# Nanobody mutations at a helical site on translation initiation factor IF-3

An arginine on a helix of bacterial translation initiation factor IF-3 is the focus of the starting nanobody's interface. The binder packs against it, pairs it with an aspartate and hydrogen-bonds to it through the backbone of CDR3.

Target sequence: MRRNTKDTQRVNEAIRANVVRVIKSDGDQAGIMNVREALSLAAEEGLDLVEIAPNSDPPVCKIMNFGKYKFQQSKKAKDAKVKQKHVQVKEVKFRPRIDEHDFQTKVRHIRKFIGQGDKVRVFVHFRGREMAHRELGARLLGRVLEETQDIIQVEKHPSMEGNQMAMIVVGQEALTKGKAPKGKADEKSREVSDQPGK

Starting nanobody sequence: EVQLLESGGGEVQPGGSLRLSCAASGFTFSNYLMSWYRQAPGKQREWVSTITSRGYIIYAESVKGRFTISRDNAKNTLYLQMSSLRAEDTAVYYCAAFYPRGPPGSGPDYWGQGTLVTVKP

Folding the sequences together gives this model.
């Protein structure tokens, strides 16, 4: 099934119904009338007759500037895409006593996600007695920052959140620039497949 | 040779304030993650606060809102401004440094000698 049905609005002579409910350009109802009368009303104002509710009985049409309406609809769809392309927050989990190899692997994940334009919640998870050694988390997060400082900045400072020490980092340009030149459509949430330590 | 020298300890009444300093030498101070620890009589040494090389700060919950860690990289000095002091804050306070690329999960690589803070009951 194709998803290109959004451009099927009927305008003026393309309206197939013989009887329509007409809404004037000021928003007041002009009533139910035949489509020819509706077209005449729109023409008298130098505007278009636009079918806005084709599934109503009778279909609802509005007298409006279709070029302006189409521009507004295109802008509204563009703005919705920008909102749907909002930055995803990926998570990267560390344990307090991670070895060097696993540490470097997770740093590479952080760099990858930042390069994709995502935010990254970087956290150290403490279990049981490990809560007495929160300094190990501070060291780990500090080292992550030092090894990624070329491409990141901190959006949310490191802090304890229950049994986790967490921060949020972003790309260095993400906070001050608009997203218009990104062009990243349909980017949905991506979950980093970090196990919770089991 | 690395040296960390704490100062500014002393006696204070409850609710009072003190500022601790830690003068560092023998390493590139601005590259190190720096921390304060404390050890109360008869207890294990505990972490108080950390400041990263870039100035990001983390506190233990017991001191959050009362203590402020800071650093002056031009003077190679770490600070701990303590306020609203309580009897439970009585301890020897230690300055500590972490080697920038040391093994993950290791404790501090360098320690100071400590400075005593006594909060009178």
């Amino acid at each position: 099934m194709r998803r290109n049905t959004k451009d099927t609005q009927r305008v003026n002579e393309a309206i197939r119904a013989n009887v329509v409910r007409v809404i004037k350009s000021d928003g007041d109802q002009a009533g139910i009338m035949n489509v020819r009368e509706a077209l005449s009303l729109a023409a008298e104002e130098g505007l278009d007759l636009v079918e806005i509710a084709p599934n109503s009985d009778p279909p609802v049409c509005k007298i409006m500037n279709f070029g302006k309406y189409k521009f507004q609809q295109s802008k509204k769809a563009k703005d919705a895409k920008v909102k749907q392309k909002h930055v995803q927050v990926k998570e990267v989990k560390f344990r307090p006593r991670i070895d060097e190899h696993d540490f470097q692997t997770k740093v590479r994940h952080i760099r990858k996600f930042i390069g994709q334009g995502d935010k990254v919640r970087v956290f150290v998870h403490f279990r049981g007695r490990e809560m007495a050694h929160r300094e190990l988390g501070a060291r780990l997060l500090g080292r992550v920052l030092e090894e990624t400082q070329d491409i990141i900045q901190v959006e949310k400072h490191p802090s304890m959140e229950g049994n986790q020490m967490a921060m949020i980092v972003v790309g260095q340009e993400a906070l001050t620039k608009g997203k218009a030149p990104k062009g990243k459509a349909d980017e949905k949430s991506r979950e980093v497949s970090d196990q919770p330590g089991k | 040779e690395v040296q960390l020298l704490e100062s500014g300890g002393g006696e204070v009444q409850p609710g009072g304030s003190l500022r601790l300093s830690c003068a560092a030498s023998g390493f590139t101070f601005s590259n190190y993650l720096m921390s304060w620890y404390r050890q109360a009589p008869g207890k294990q040494r505990e972490w108080v606060s950390t400041i990263t090389s870039r100035g990001y700060i983390i506190y233990a919950e017991s001191v959050k809102g009362r203590f402020t860690i800071s650093r002056d990289n031009a003077k190679n000095t770490l600070y701990l401004q303590m306020s609203s002091l309580r009897a439970e804050d009585t301890a020897v306070y230690y300055c500590a440094a972490f080697y920038p690329r040391g093994p993950p999960g290791s404790g501090p690589d360098y320690w100071g000698q400590g400075t005593l803070v006594t909060v009178k009951p």

All structures and binding outcomes described here are computed, not measured. Residues are numbered sequentially along each chain, not by an antibody scheme. Each trial mutates the best nanobody so far, called the parent, and is compared with it.

## Trial 1: S106→T

Binder S106, in CDR3, makes a backbone hydrogen bond to that arginine, target R139. With S106→T, the predicted interaction is undisturbed. Threonine keeps the backbone bond and adds a hydrogen bond to R139, while binder Y99 loses its own. Gain and loss may cancel, and the parent is retained.

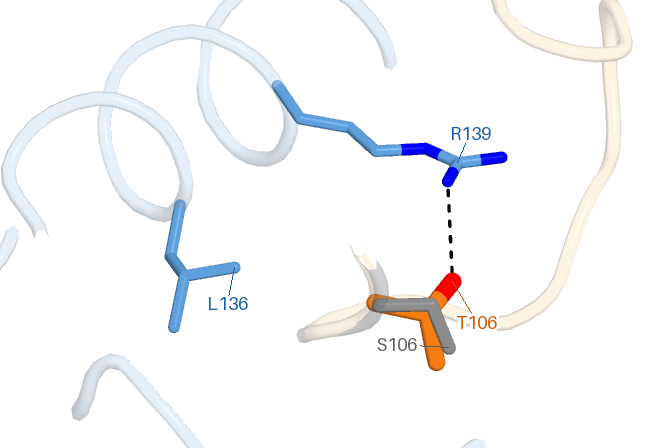
S106→T, with the old side chain in gray, the new one in orange and target L136 and R139 in blue. The close-ups each come from a single predicted structure, whose polar contacts are dashed; the discussion ignores those that don't recur across predictions.

## Trial 2: T52→V

Binder T52, in CDR2, only grazes target G142. What T52→V does is leave predicted binding about as it was. Valine packs against G142 and binder P103 gains a backbone hydrogen bond to target R139, but binder D109 loses its salt bridge there. The exchange appears even, and the mutation is not kept.

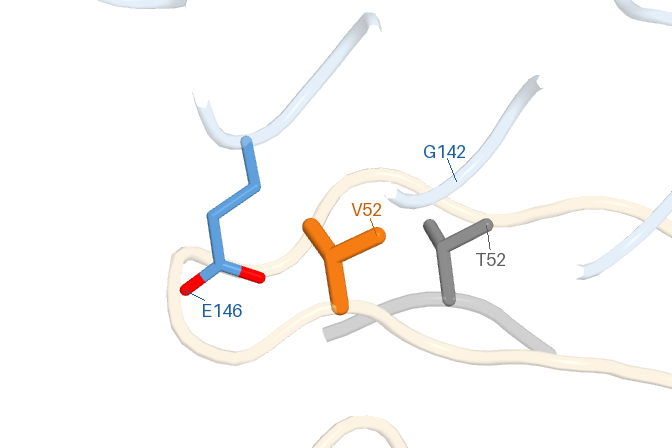
T52→V beside target G142 and E146.

## Trial 3: L33→D, F98→W and P100→N

Binder L33 in CDR1 and F98 in CDR3 rest against target R139, while binder P100 in CDR3 brushes target R143 and E146. No appreciable effect on affinity is expected from L33→D, F98→W and P100→N together.

The larger W98 spans target E135, L136 and R139, whereas D33 and N100 make only faint contact. Binder S106, G107 and D109 lose their polar links to R139, which may offset the added packing. The parent stands.

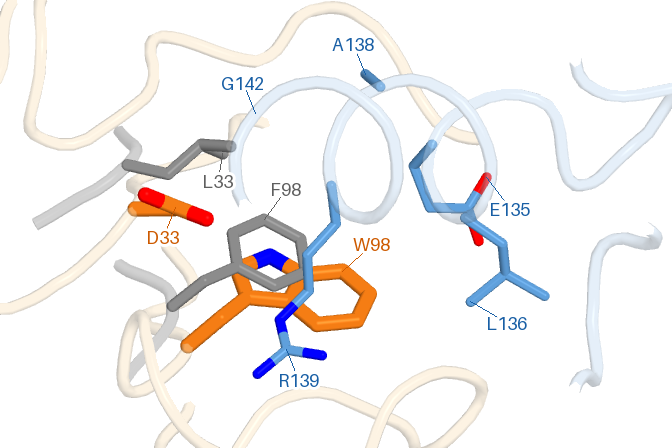
F98→W and L33→D with target E135, L136, A138, R139 and G142.

## Trial 4: L33→V, G102→Y and D109→E

Binder L33 lies against target R139. In CDR3, G102 makes a backbone hydrogen bond to target R143, and D109 forms the salt bridge with R139. The consequence of L33→V, G102→Y and D109→E is that predicted binding worsens.

The variant cannot be placed reliably on the target, so contacts offer no explanation. Replacing a glycine with a bulky residue may disturb the loop, but no mutation is isolated. None is kept.

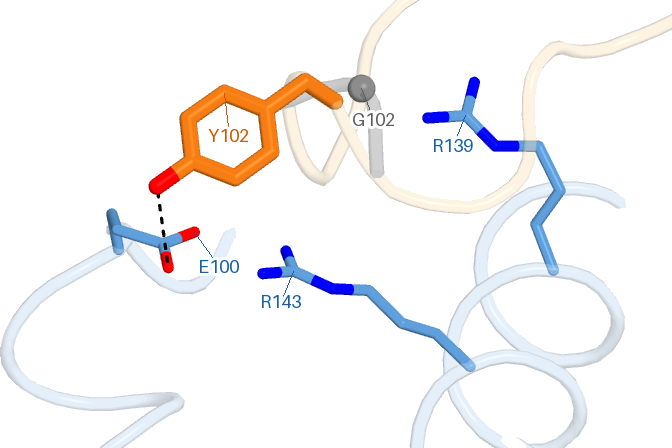
G102→Y with target E100, R139 and R143.

## Trial 5: R54→G, Y99→A and P104→E

Binder R54 in CDR2 touches target Q149. In CDR3, Y99 makes a backbone hydrogen bond to target R139, and P104 sits against target I98, E100 and F103. Due to R54→G, Y99→A and P104→E, the modelled interaction is undermined.

In a shifted pose, G54 makes a backbone hydrogen bond to target E146, and A99 keeps the bond to R139. E104 pairs with target R143 but also lies against target I98 and L140, while binder S106, G107 and D109 lose their links to R139. Those losses, or a charge on a hydrophobic patch, may outweigh the new salt bridge. The parent is unchanged.

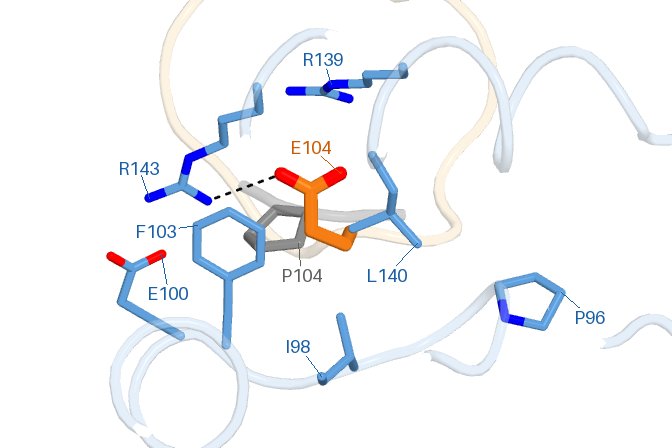
P104→E among target I98, E100, F103, L140 and R143.

## Trial 6: I58→A, F98→D and Y99→H

Binder I58 in CDR2 contacts target A138, P158 and M165, while binder F98 and Y99 engage target R139. What I58→A, F98→D and Y99→H do together is reduce predicted binding.

The nanobody moves, and A58 reaches only P158. D98 forms a salt bridge with R139, H99 has no stable contact, and framework W47 leaves target R134 and E135. Lost hydrophobic bulk at binder position 58 is a plausible cause, though it is not tested alone. The set is discarded.

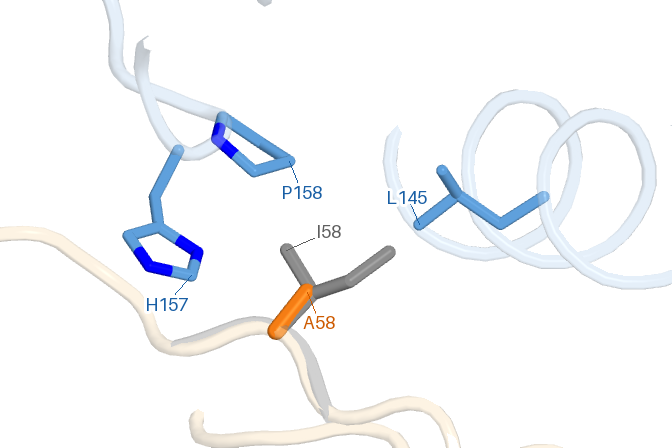
I58→A with target L145, H157 and P158, the old binder superimposed on the new pose.

## Trial 7: Y56→F

Binder Y56 in CDR2 lies against target L145, V154 and H157. The expected effect of Y56→F on affinity is beneficial.

The pose changes, and F56 meets target P158, while binder I58 loses target A138 and P158. Binder L33 gains contact with A138, binder R54 reaches L145, and framework Y37 hydrogen-bonds to target E135. Removing the hydroxyl probably lets the ring settle more easily on a largely nonpolar surface, although the gain may come from the wider rearrangement. This variant becomes the parent.

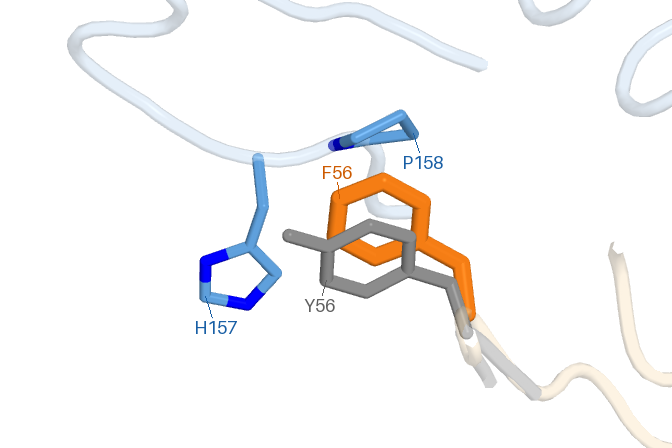
Y56→F with target H157 and P158, the old binder superimposed on the new pose.

## Trial 8: L33→M

Binder L33 now contacts target A138 and R139. The consequence of L33→M is that computed binding worsens. Methionine keeps the same partners, while binder F56 gains target L145 and binder P104 loses target E100. These small changes do not clearly explain the result. Leucine stays.

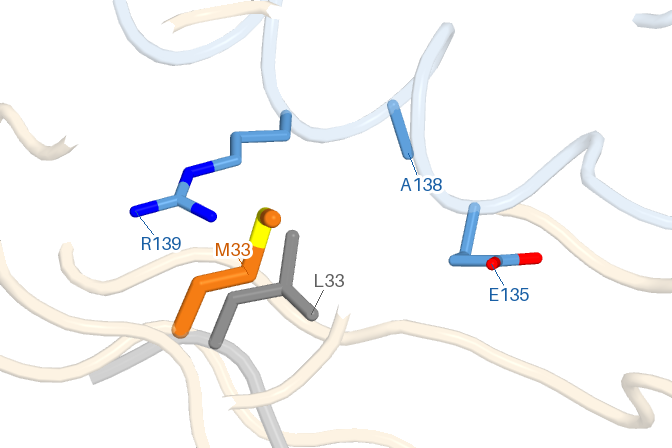
L33→M beside target E135, A138 and R139.

## Trial 9: T50→L, P104→L and G105→L

In the parent, T50 of CDR2 touches target E135. Binder P104 rests on target I98, E100 and F103, and binder G105 makes a backbone hydrogen bond to target R97. Due to T50→L, P104→L and G105→L, the predicted interaction is reinforced.

L104 packs against target F103 and R143 and makes a backbone hydrogen bond to target R139. L105 lies along R97, while L50 only skims the helix. The pose shifts, taking binder L33 to target G142 and E146. Leucines in CDR3 may suit the aromatic ring and the aliphatic stems of the arginines, but credit belongs to the set. All three mutations are carried forward.

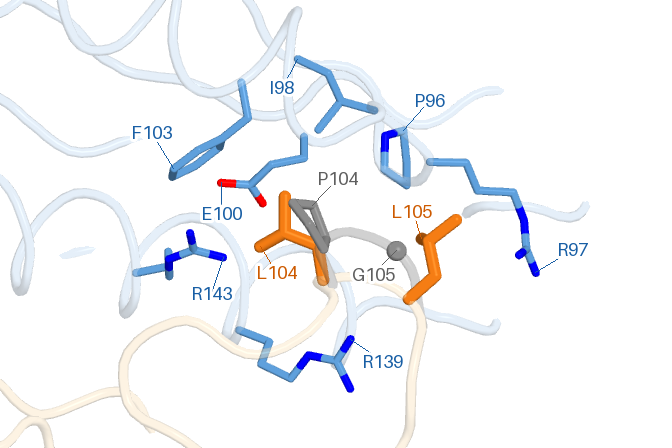
P104→L and G105→L among target R97, I98, F103, R139 and R143.

## Trial 10: F98→E

Binder F98 packs against target R139 but cannot balance its charge. What F98→E does is boost predicted binding.

E98 forms salt bridges with target R139 and R143, which sit a helical turn apart. Binder P100 gains a backbone hydrogen bond to R143, and binder L104 reaches target I98. Charge complementarity is the likely reason. The aspartate of trial 6 paired only with R139, but it is shorter and came with other mutations in another parent. F98→E joins the parent.

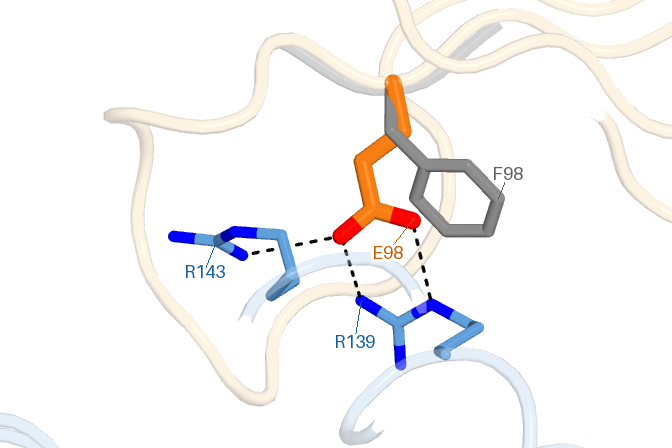
F98→E with target R139 and R143, the old binder superimposed on the new pose.

## Trial 11: L33→F

Binder L33 now sits over target G142. Essentially no effect on affinity is expected from L33→F. The ring extends to target R143 and E146, and the pose adjusts. Binder T52 gains a hydrogen bond to E146 as binder S53 loses one, and binder F56 leaves target V154. Contacts seem to be merely redistributed, and the parent is retained.

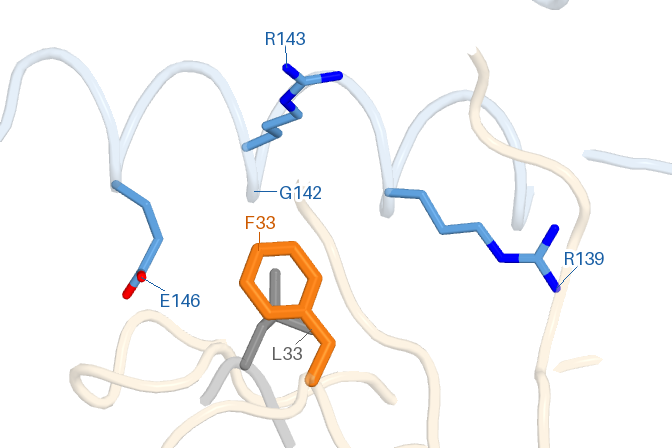
L33→F with target R139, G142, R143 and E146.

## Trial 12: Y32→W

Binder Y32 in CDR1 makes only glancing contact with target E146. When Y32→W is introduced, predicted binding holds. Tryptophan is just as marginal, which suggests that the position is too peripheral for a larger ring to matter. Tyrosine stays.

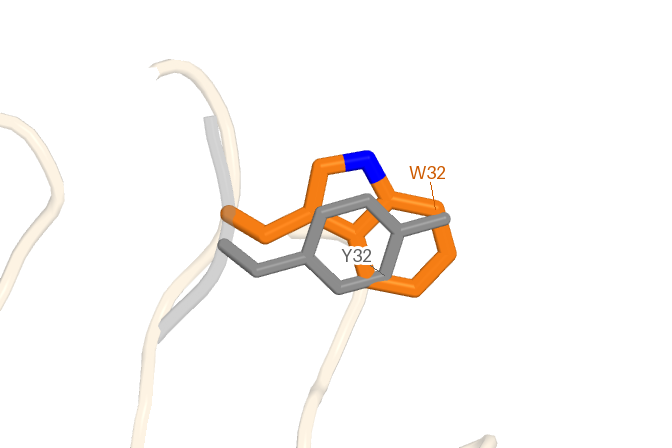
Y32→W, with no target residue near enough to be drawn.

## Trial 13: Y99→H

Binder Y99 now scarcely reaches target R143. With Y99→H, the modelled interaction is undisturbed. H99 makes a backbone hydrogen bond to R143, but binder L50 and T52 lose some packing on the helix. A backbone bond needs no particular side chain, which may explain the tolerance. The mutation is not kept.

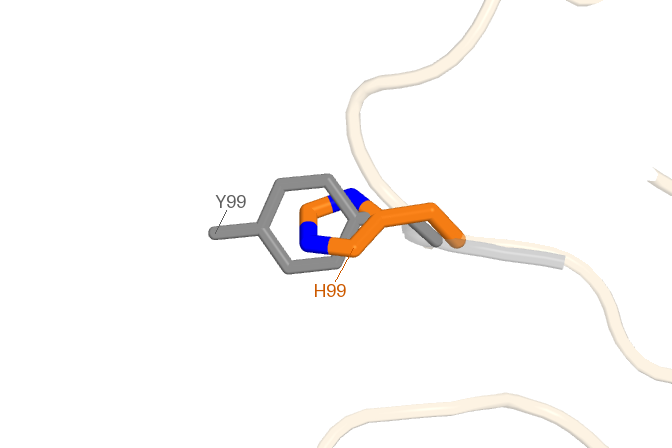
Y99→H, with no target residue within drawing range.

## Trial 14: L50→T, I58→V and P100→I

Binder L50 contacts target A138, and binder I58 covers target A138, L141 and P158. Binder P100 touches target E146 and makes a backbone hydrogen bond to target R143. What L50→T, I58→V and P100→I do is sharply reduce predicted binding.

In the altered pose, T50 hardly meets the helix, V58 keeps only A138, and I100 packs against R143 and E146 without the backbone bond. Binder E98 also loses its salt bridge to R143. Smaller CDR2 side chains and the loss of proline's rigidity may both contribute. The parent stands.

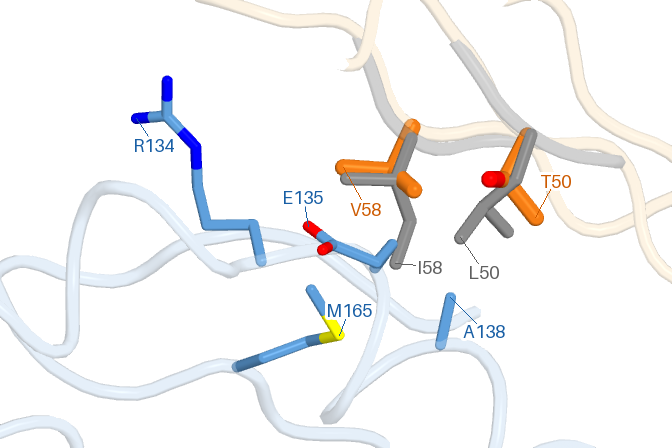
I58→V and L50→T with target R134, E135, A138 and M165, the old binder superimposed on the new pose.

## Trial 15: L50→G, Y59→G and L104→H

Binder L50 rests on target A138, while Y59 in CDR2 has no lasting target contact. Binder L104 nestles among target I98, F103, L140 and R143, with a backbone hydrogen bond to target R139. The consequence of L50→G, Y59→G and L104→H is that predicted binding worsens greatly.

Neither glycine holds a contact, and H104 offers only a hydrogen bond to R143, which loses its salt bridge with binder E98. Lost hydrophobic packing is a likely cause, and the glycines may also loosen CDR2. None of these mutations is kept.

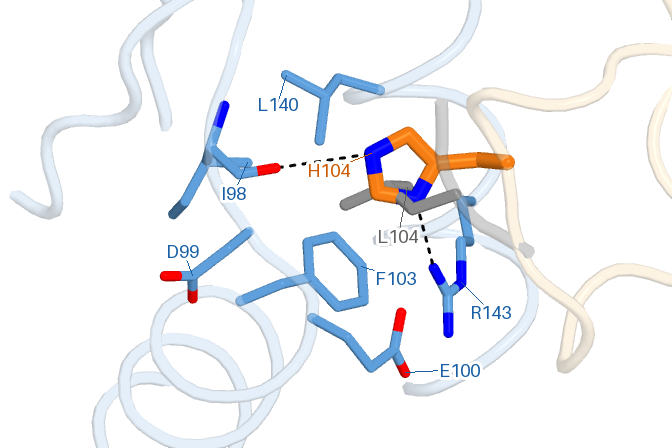
L104→H among target I98, F103, L140 and R143.

## The resulting design

The best design is that of trial 10, carrying T50→L, Y56→F, F98→E, P104→L and G105→L. It is predicted to bind far better than the starting nanobody, and its interface is modelled with confidence.

Final sequence: EVQLLESGGGEVQPGGSLRLSCAASGFTFSNYLMSWYRQAPGKQREWVSLITSRGFIIYAESVKGRFTISRDNAKNTLYLQMSSLRAEDTAVYYCAAEYPRGPLLSGPDYWGQGTLVTVKP

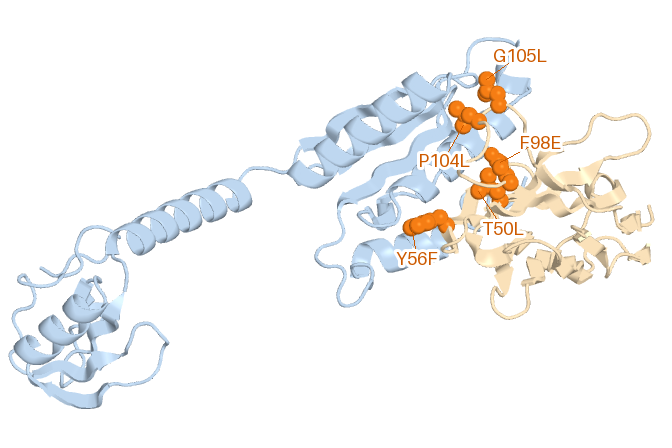
The whole final complex, with the target in pale blue, the binder in pale orange and side chains that differ from the start as orange spheres.

## What IF-3 wants from a binder

The predictions favor a charged center flanked by hydrophobic packing. At the center, glutamate at binder position 98 pairs with target R139 and R143, supported by backbone hydrogen bonds from binder P100, G102 and L104. On one flank, binder L104 covers target I98, F103 and L140, and binder L105 lies against target R97.

On the other flank, the predictions favor phenylalanine over tyrosine at binder position 56, which ends up against target L145, I152 and V154. Binder W47, L50 and I58 supply nonpolar bulk around target A138, and binder S53 and R54 add hydrogen bonds to target E146 and Q149. Only the gains from F56 and E98 are isolated by single mutations, and the leucines are supported as a group.

The predictions disfavor methionine at binder position 33 in the parent tested, as well as combinations that shrink positions 50 or 58, put a polar or charged residue at 104, or put a bulky one at 102. Tryptophan at 32, phenylalanine at 33 and histidine at 99 bring no expected gain. A new hydrogen bond or salt bridge is best judged by what the rest of the modelled interface gives up for it.